# An antibody Fv against a MaoC-like protein

The target is a bacterial protein containing a MaoC-like domain. The binding site combines strand residues with neighbouring loops and mixes charged and nonpolar surface.

Target sequence: MSLHTERFFEDYALGETGGGRSRTVDQSDVNTFAGLTMDFHPAHVDREFAQERFGGRLVHGVLTFGLVVGLTVEYNPRAVAYGYERVRFPGPVMAGDTITATSVVTELTEHRRPGIGLVTKRYTGVNQRAETVLSCLHILAVDRRD

Starting antibody: VH: QVQLQESGAEVMKPGASVKISCKATGYGQTSLMTEWMKQRPGGGLEYIGEITQWQGITYYNEKFKGKATFTADTSSNTAYMQLSSLTSEDSAVYYCARDNGILDYWGQGTTLTVSS VL: DIELTQSPATLSVTPGDSVSLSCRASQSIGVALHWYQQKSHEPPRLLIKYASMLLSGIPSRFSGSGSGTDFTLSINSVETEDFGMYFCGQDKEDPRTFGGGTKLEIK

Co-folded model of the target and the binder:
């Protein structure tokens, strides 16, 4: 049973899907993230403020982003993150929500450096009500087989 | 099943303003991000722009800046588009669509006729 | 802005025929191309996402192919309910843009 999925740039296909894993985000995750990042905005940590203004405590957008990346990761030792683009939060995530993440390969591009190809994936995170809460592009730098 | 219900057809005079609504209903229906499109008779679709409803953040295609204004009422799950300074060029069918990474559900369309 | 050029503008066929509709992008968009069907007096309906992925509930006679700049929507054995307009749309870059459409009509 492999712990890693070794893939070279040439092994990726346009339209290839990935992910499908889910995770519930609890207030404990939010509090830990707030402590790590120093973002203690009351929308995330003050139950009374958040309930009145948003209907519940908001999960940090970047925490949602990190979870979607983690829920779609394939543990490829030949790949590193090159960048992210167009990170958007079409809807909020509240503590207690469950996020399901999926991806699709939308672009395969040769990099100017020999031995590297760029795999672009569109990431989508949805909540338990089928509402999109995260959309972005994830660009992976992947070793070429040569 | 998600449904997007737009407000009814409008007949307007040049120079007026109109406000078109788009209400989302149904299971999984909270329209968190709404896109708006224009379609002239016999023509293709033009993207006007979008609103992230819960934040009120908008993006407008440069072609429609100053013409269209988006707002939303999150308590009623309704997005709005106002078109100002109407001319005959604004006569078209206007669609809202839910953006879930793709435009998976569309409203029925609002026909706008601007006549002198 | 990325321009999408659809051809032909009109395609006249008899039910049972197989057809292909073309969409060409002014620059590479990978597979960030989606196909919509629009029947008379109806809103567009998404048929295919990401060039080739059929949405749930769409008949298997529809298929999509292509990447980069050249894309094709194919209908194997056209049925009477398939007549109408077909649009391609891209979301690789802002603003989102659409092709001018192909009218599929009965001969």
């Amino acid at each position: 049973m492999s712990l890693h999925t070794e893939r070279f740039f040439e092994d990726y296909a346009l339209g290839e899907t990935g992910g499908g894993r889910s995770r519930t985000v609890d207030q404990s995750d939010v509090n830990t993230f707030a402590g790590l990042t120093m973002d203690f905005h009351p929308a995330h940590v003050d139950r009374e403020f958040a309930q009145e203004r948003f209907g519940g405590r908001l999960v940090h957008g970047v925490l949602t982003f990190g979870l979607v990346v983690g829920l779609t990761v394939e543990y490829n030792p030949r790949a590193v993150a090159y960048g992210y683009e167009r990170v958007r939060f079409p809807g909020p995530v509240m503590a207690g929500d469950t996020i399901t993440a999926t991806s699709v390969v939308t672009e395969l591009t040769e990099h100017r450096r020999p031995g590297i190809g760029l795999v672009t994936k569109r990431y989508t995170g949805v909540n338990q009500r089928a509402e999109t809460v995260l959309s972005c592009l994830h660009i992976l730098a992947v070793d070429r087989r040569d | 099943q998600v449904q997007l219900q737009e407000s009814g057809a409008e007949v307007m005079k040049p120079g007026a303003s109109v406000k078109i609504s788009c209400k989302a209903t149904g299971y999984g229906q909270t329209s968190l991000m709404t896109e708006w499109m224009k379609q002239r008779p016999g023509g293709g679709l033009e993207y006007i722009g979008e609103i992230t409803q819960w934040q009120g953040i908008t993006y407008y295609n440069e072609k429609f800046k100053g013409k269209a204004t988006f707002t939303a009422d999150t308590s009623s799950n309704t997005a709005y588009m106002q078109l100002s300074s109407l001319t005959s060029e604004d006569s078209a069918v206007y669609y809202c669509a839910r953006d879930n990474g793709i435009l998976d559900y569309w409203g029925q369309g609002t026909t706008l006729t601007v006549s002198s | 802005d990325i321009e999408l050029t659809q051809s032909p503008a009109t395609l006249s066929v008899t039910p049972g025929d197989s057809v292909s509709l073309s969409c060409r992008a002014s620059q590479s968009i990978g597979v960030a191309l989606h196909w919509y069907q629009q029947k008379s007096h109806e809103p567009p309906r998404l048929l295919i996402k990401y060039a080739s992925m059929l949405l749930s509930g769409i008949p298997s006679r529809f298929s999509g192919s292509g990447s980069g700049t050249d894309f094709t929507l194919s209908i194997n054995s056209v049925e009477t309910e398939d007549f109408g307009m077909y649009f391609c749309g891209q979301d690789k870059e802002d603003p989102r843009t659409f092709g001018g459409g192909t009218k599929l009509e009965i001969k």

Residues are numbered sequentially along each chain, not by an antibody scheme. All structures and binding outcomes here come from computation, with no experimental measurement. Each variant is compared with the parent sequence, the best design up to that point.

## CDR-H2, CDR-H3 and the light-chain loops

Heavy-chain W54I with light-chain I29L and Y50W scores below the parent sequence. Heavy-chain Trp54 normally rests on target Leu58, Gly91 and Pro92 and hydrogen-bonds to the backbone of Phe89 and Pro90, something an isoleucine side chain cannot do. Light-chain Tyr50 lies against target Val104, Thr106 and Arg122, while Ile29 only grazes Thr106. The variant has no reliable pose, so its new contacts are unknown.

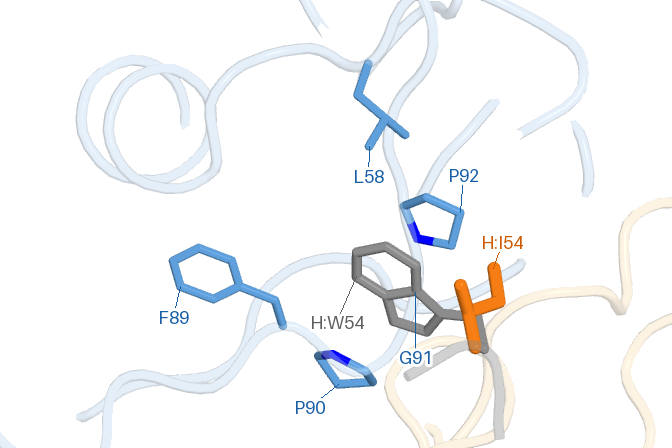
Heavy-chain W54I overlaid on the parent pose near target Leu58 and Phe89 to Pro92, with the old side chain gray, the new one orange and target residues blue. Each close-up shows one of several predicted models, with close polar atoms joined by dashes; the description keeps to bonds found in a majority of the models.

With light-chain G30L, K92R and D94I, the modelled interface deteriorates. Gly30 sits at the edge of target Thr106 and Glu107, Lys92 forms a salt bridge with Glu107, and Asp94 pairs with target Arg86 and Arg88. Arginine preserves the charge at 92, but isoleucine removes it at 94. No dependable pose shows which change matters.

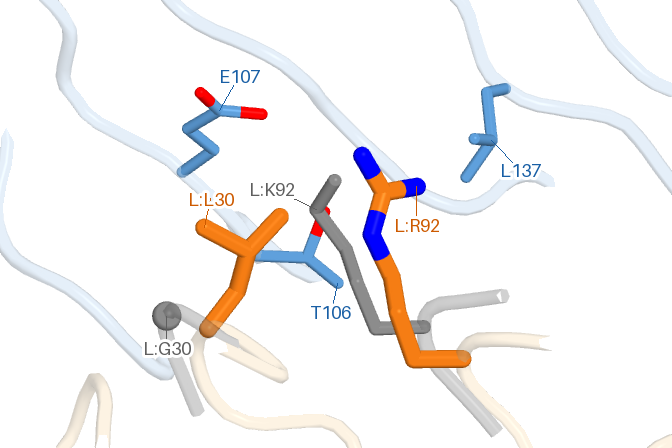
Light-chain K92R and G30L beside target Thr106, Glu107 and Leu137.

Computed binding goes down with heavy-chain E50I and N100R, and the placement becomes uncertain. Isoleucine cannot keep Glu50's salt bridge to target Arg88. Arginine may be too long to reproduce Asn100's hydrogen bonds with target Ala130 and Thr132.

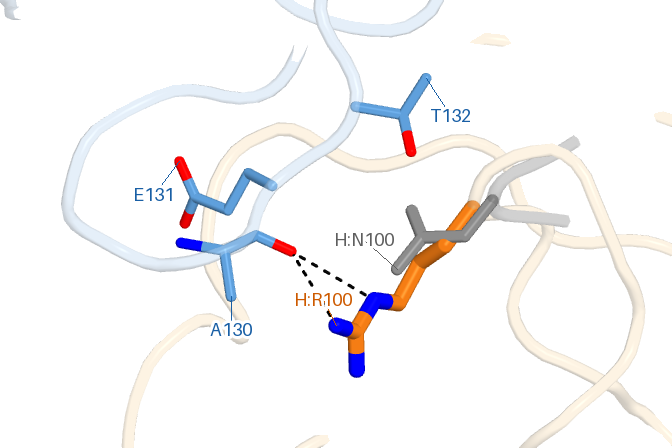
Heavy-chain N100R near target Ala130, Glu131 and Thr132.

Heavy-chain L32Y with N100T scores about level with the parent sequence. Tyr32 retains leucine's packing on target Pro90, Gly91 and Glu131, reaches Pro92 and hydrogen-bonds to Glu131. However, Thr100 keeps only the backbone bond to target Thr132, and heavy-chain Thr30 stops packing against Glu131. Gains and losses may cancel, and the parent stays.

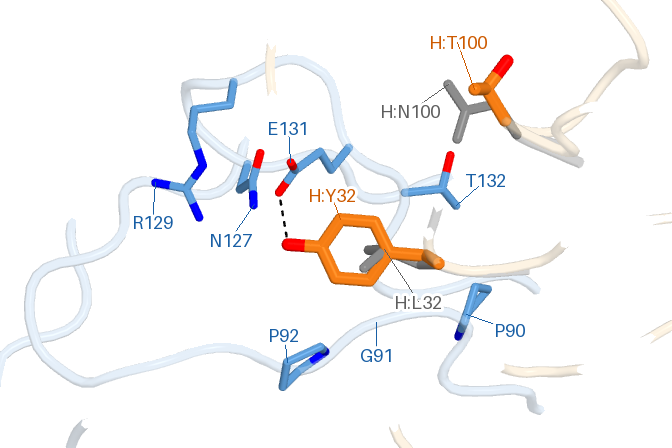
Heavy-chain L32Y and N100T with target Pro90 to Pro92, Glu131 and Thr132.

The variant carrying heavy-chain W54M and light-chain D94W scores below the parent sequence. Methionine lacks the broad ring and hydrogen-bond donor that Trp54 presents to the target's Pro90 loop, and tryptophan cannot replace Asp94's salt bridges. Either loss could matter, but the model settles on no convincing pose.

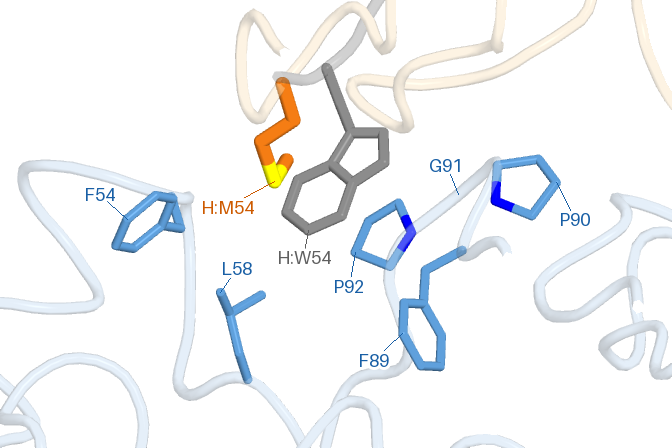
Heavy-chain W54M near target Leu58 and Phe89 to Pro92.

## CDR-L3 and the charged patch

Light-chain D91Q and K92L lower computed binding. Both remove charges that complement the target: Asp91 pairs with target Arg122, and Lys92 with Glu107. Their backbones also hydrogen-bond to target Arg86 in the parent, but the variant's pose is too uncertain to tell whether those bonds survive.

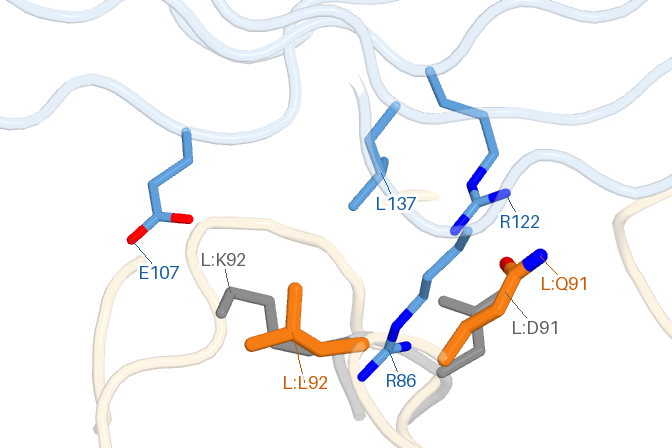
Light-chain D91Q and K92L among target Arg86, Glu107 and Arg122.

The modelled interface improves with light-chain E93D and R96Y, and this variant becomes the parent sequence. Neither position touches the target steadily, before or after. Elsewhere, heavy-chain Thr30 loses its packing on target Glu131, and heavy-chain Leu32 its packing on Pro90. The contacts do not explain the gain, though an indirect effect on loop shape is possible.

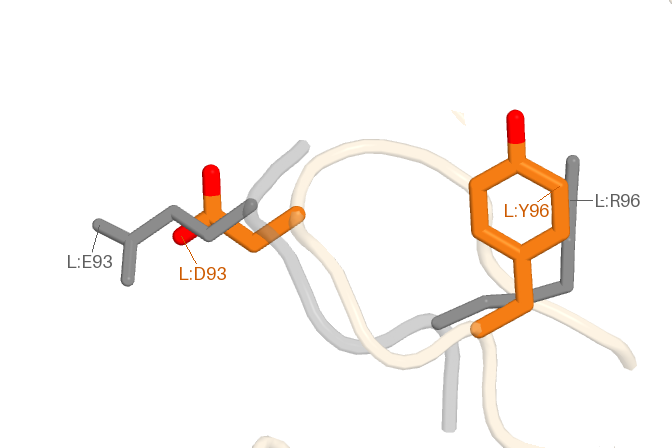
Light-chain E93D and R96Y, with no target residue close enough to draw.

## CDR-L1, CDR-L2 and the target strands

Light-chain G30W with V31A scores far below the parent sequence and cannot be placed with confidence. Val31 packs against target Leu14 and Thr106 and shares a backbone hydrogen bond with Thr106. Alanine offers less packing surface, while tryptophan in place of glycine may crowd this close approach.

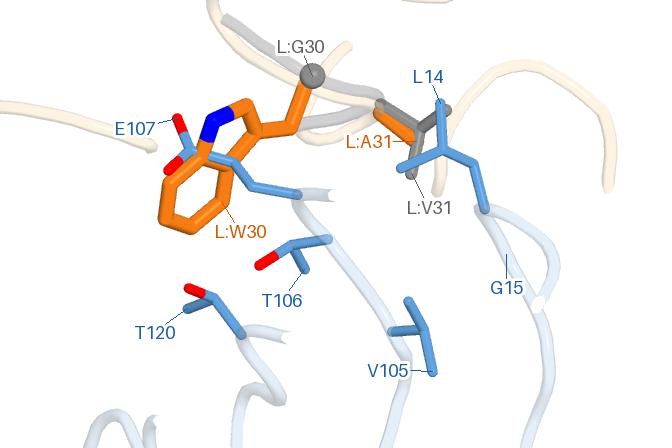
Light-chain G30W and V31A overlaid on the parent pose beside target Leu14, Thr106 and Glu107.

Computed binding drops sharply with heavy-chain Q29L and light-chain Y50H and D91F, again without a trustworthy pose. Heavy-chain Gln29 only brushes target Arg129 and Glu131, whereas both light-chain residues engage target Arg122. Shrinking the ring at 50 while removing the charge at 91 plausibly weakens that hold.

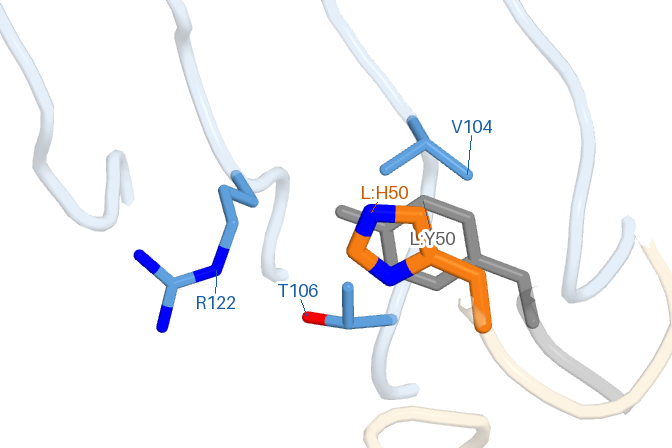
Light-chain Y50H against target Val104, Thr106 and Arg122.

Heavy-chain D99Q with light-chain Y50Q also makes the modelled interface deteriorate greatly, leaving its pose unresolved. Asp99 has no persistent target contact, so suspicion falls on the loss of Tyr50's ring from target Val104, Thr106 and Arg122. An indirect role for Asp99 remains possible.

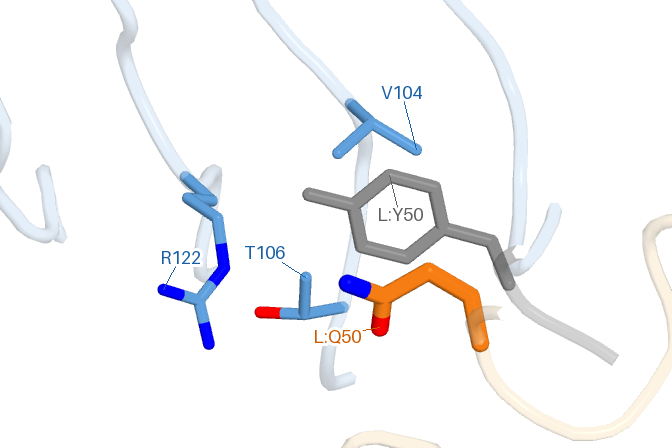
Light-chain Y50Q near target Val104, Thr106 and Arg122.

Light-chain V31I and A32L raise computed binding by a large margin, and both enter the parent sequence. Ile31 preserves valine's packing and backbone bond. Where Ala32 hardly reached target Arg122, Leu32 packs against both it and Thr106. Light-chain Ser28 also gains a hydrogen bond to target Glu107, and light-chain Met53 contacts target Gly15. The larger nonpolar side chains probably fill spare space, although neither is tested alone.

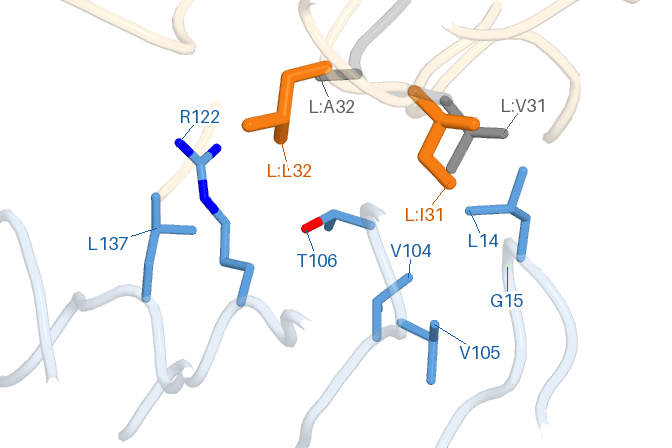
Light-chain V31I and A32L beside target Leu14, Thr106 and Arg122.

## CDR-H1 with CDR-L3 and CDR-L2

Heavy-chain M33I with light-chain K92Y and D94Q scores above the parent sequence and replaces it. Heavy-chain Ile33 rests on target Pro90, as methionine did. In the light chain, Tyr92 gives up the salt bridge to target Glu107 and makes a backbone hydrogen bond to Arg86, while Ser28 and Asp91 lose hydrogen bonds to Glu107 and Arg86, respectively. Gln94 merely skims target Arg88, but Asp93 takes over the salt bridge to Arg86. That handover may explain why Asp94 is dispensable here, without establishing the source of the gain.

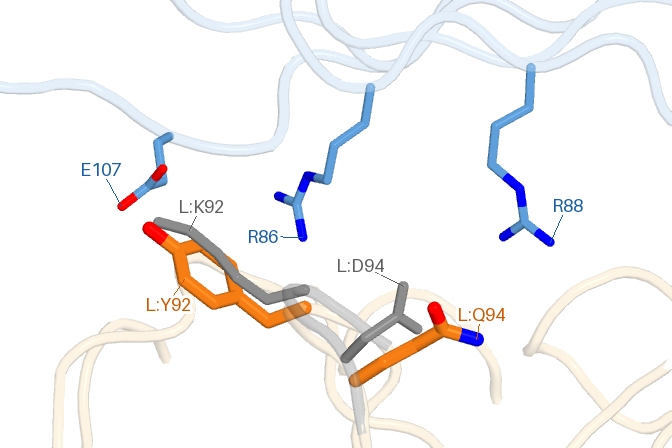
Light-chain K92Y and D94Q near target Arg86, Arg88 and Glu107.

With heavy-chain L32F and light-chain Y50D, computed binding falls steeply. Heavy-chain Phe32 loses leucine's contact with target Gly91 and scarcely reaches Pro90. Light-chain Asp50 forms a salt bridge with target Arg122, but Asp91 loses its own, and the packing on target Val104 and Gly15 disappears. New hydrogen bonds from light-chain Ser28 and Tyr92 to target Glu107 apparently do not compensate.

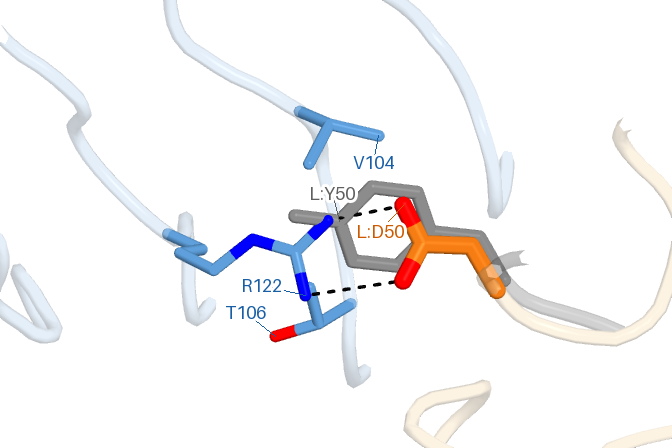
Light-chain Y50D facing target Val104, Thr106 and Arg122.

Heavy-chain L32Y paired with light-chain Y50A scores far below the parent sequence. Heavy-chain Tyr32 leaves target Gly91 and only grazes Pro90. Light-chain Ala50 makes no lasting contact, and Met53 loses target Gly15, although Ser28 regains its bond to Glu107. L32Y appeared earlier in a variant with unchanged computed binding, which points toward Y50A, but the parent was different then.

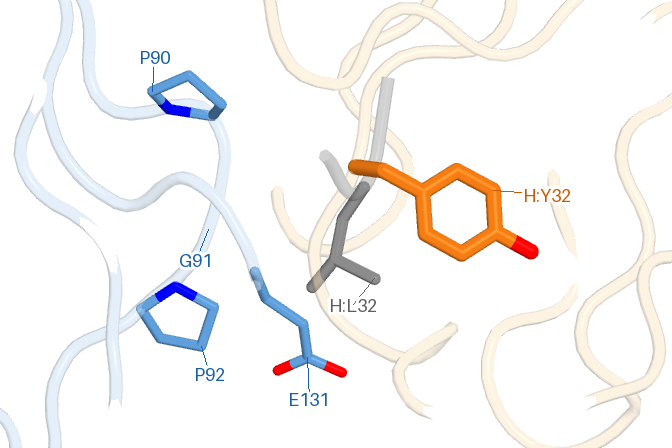
Heavy-chain L32Y near target Pro90, Gly91, Pro92 and Glu131.

## The whole interface

The best design carries heavy-chain M33I and light-chain V31I, A32L, K92Y, E93D, D94Q and R96Y. It scores far above the starting antibody, with moderate confidence in its predicted interface.

Final antibody: VH: QVQLQESGAEVMKPGASVKISCKATGYGQTSLITEWMKQRPGGGLEYIGEITQWQGITYYNEKFKGKATFTADTSSNTAYMQLSSLTSEDSAVYYCARDNGILDYWGQGTTLTVSS VL: DIELTQSPATLSVTPGDSVSLSCRASQSIGILLHWYQQKSHEPPRLLIKYASMLLSGIPSRFSGSGSGTDFTLSINSVETEDFGMYFCGQDYDQPYTFGGGTKLEIK

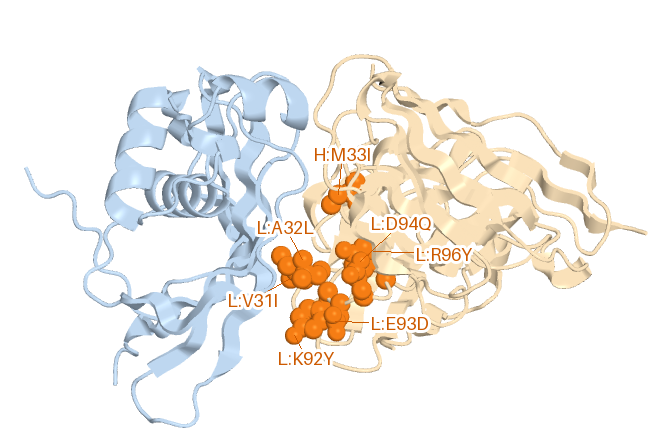
The final complex, with the target pale blue, the antibody pale orange and side chains that differ from the start as orange spheres.

On the target's strand surface, the predictions favor nonpolar packing: light-chain Ile31 and Leu32 around target Leu14, Thr106 and Arg122, with light-chain Tyr50 over Val104 and Arg122. At the target's Pro90 loop, they favor heavy-chain Trp54, which both packs and hydrogen-bonds, flanked by aliphatic residues at heavy-chain 32 and 33. Acidic partners meet the target's arginines: heavy-chain Glu50 for Arg88, light-chain Asp91 for Arg122 and light-chain Asp93 for Arg86. A salt bridge to target Glu107 appears optional.

The predictions argue against replacing light-chain Tyr50 or Asp91 or heavy-chain Trp54, adding bulk at light-chain Gly30, and putting hydrophobic residues at light-chain 94. Every such variant scores below its parent, but each carries other substitutions too, so these position-by-position preferences remain inferences.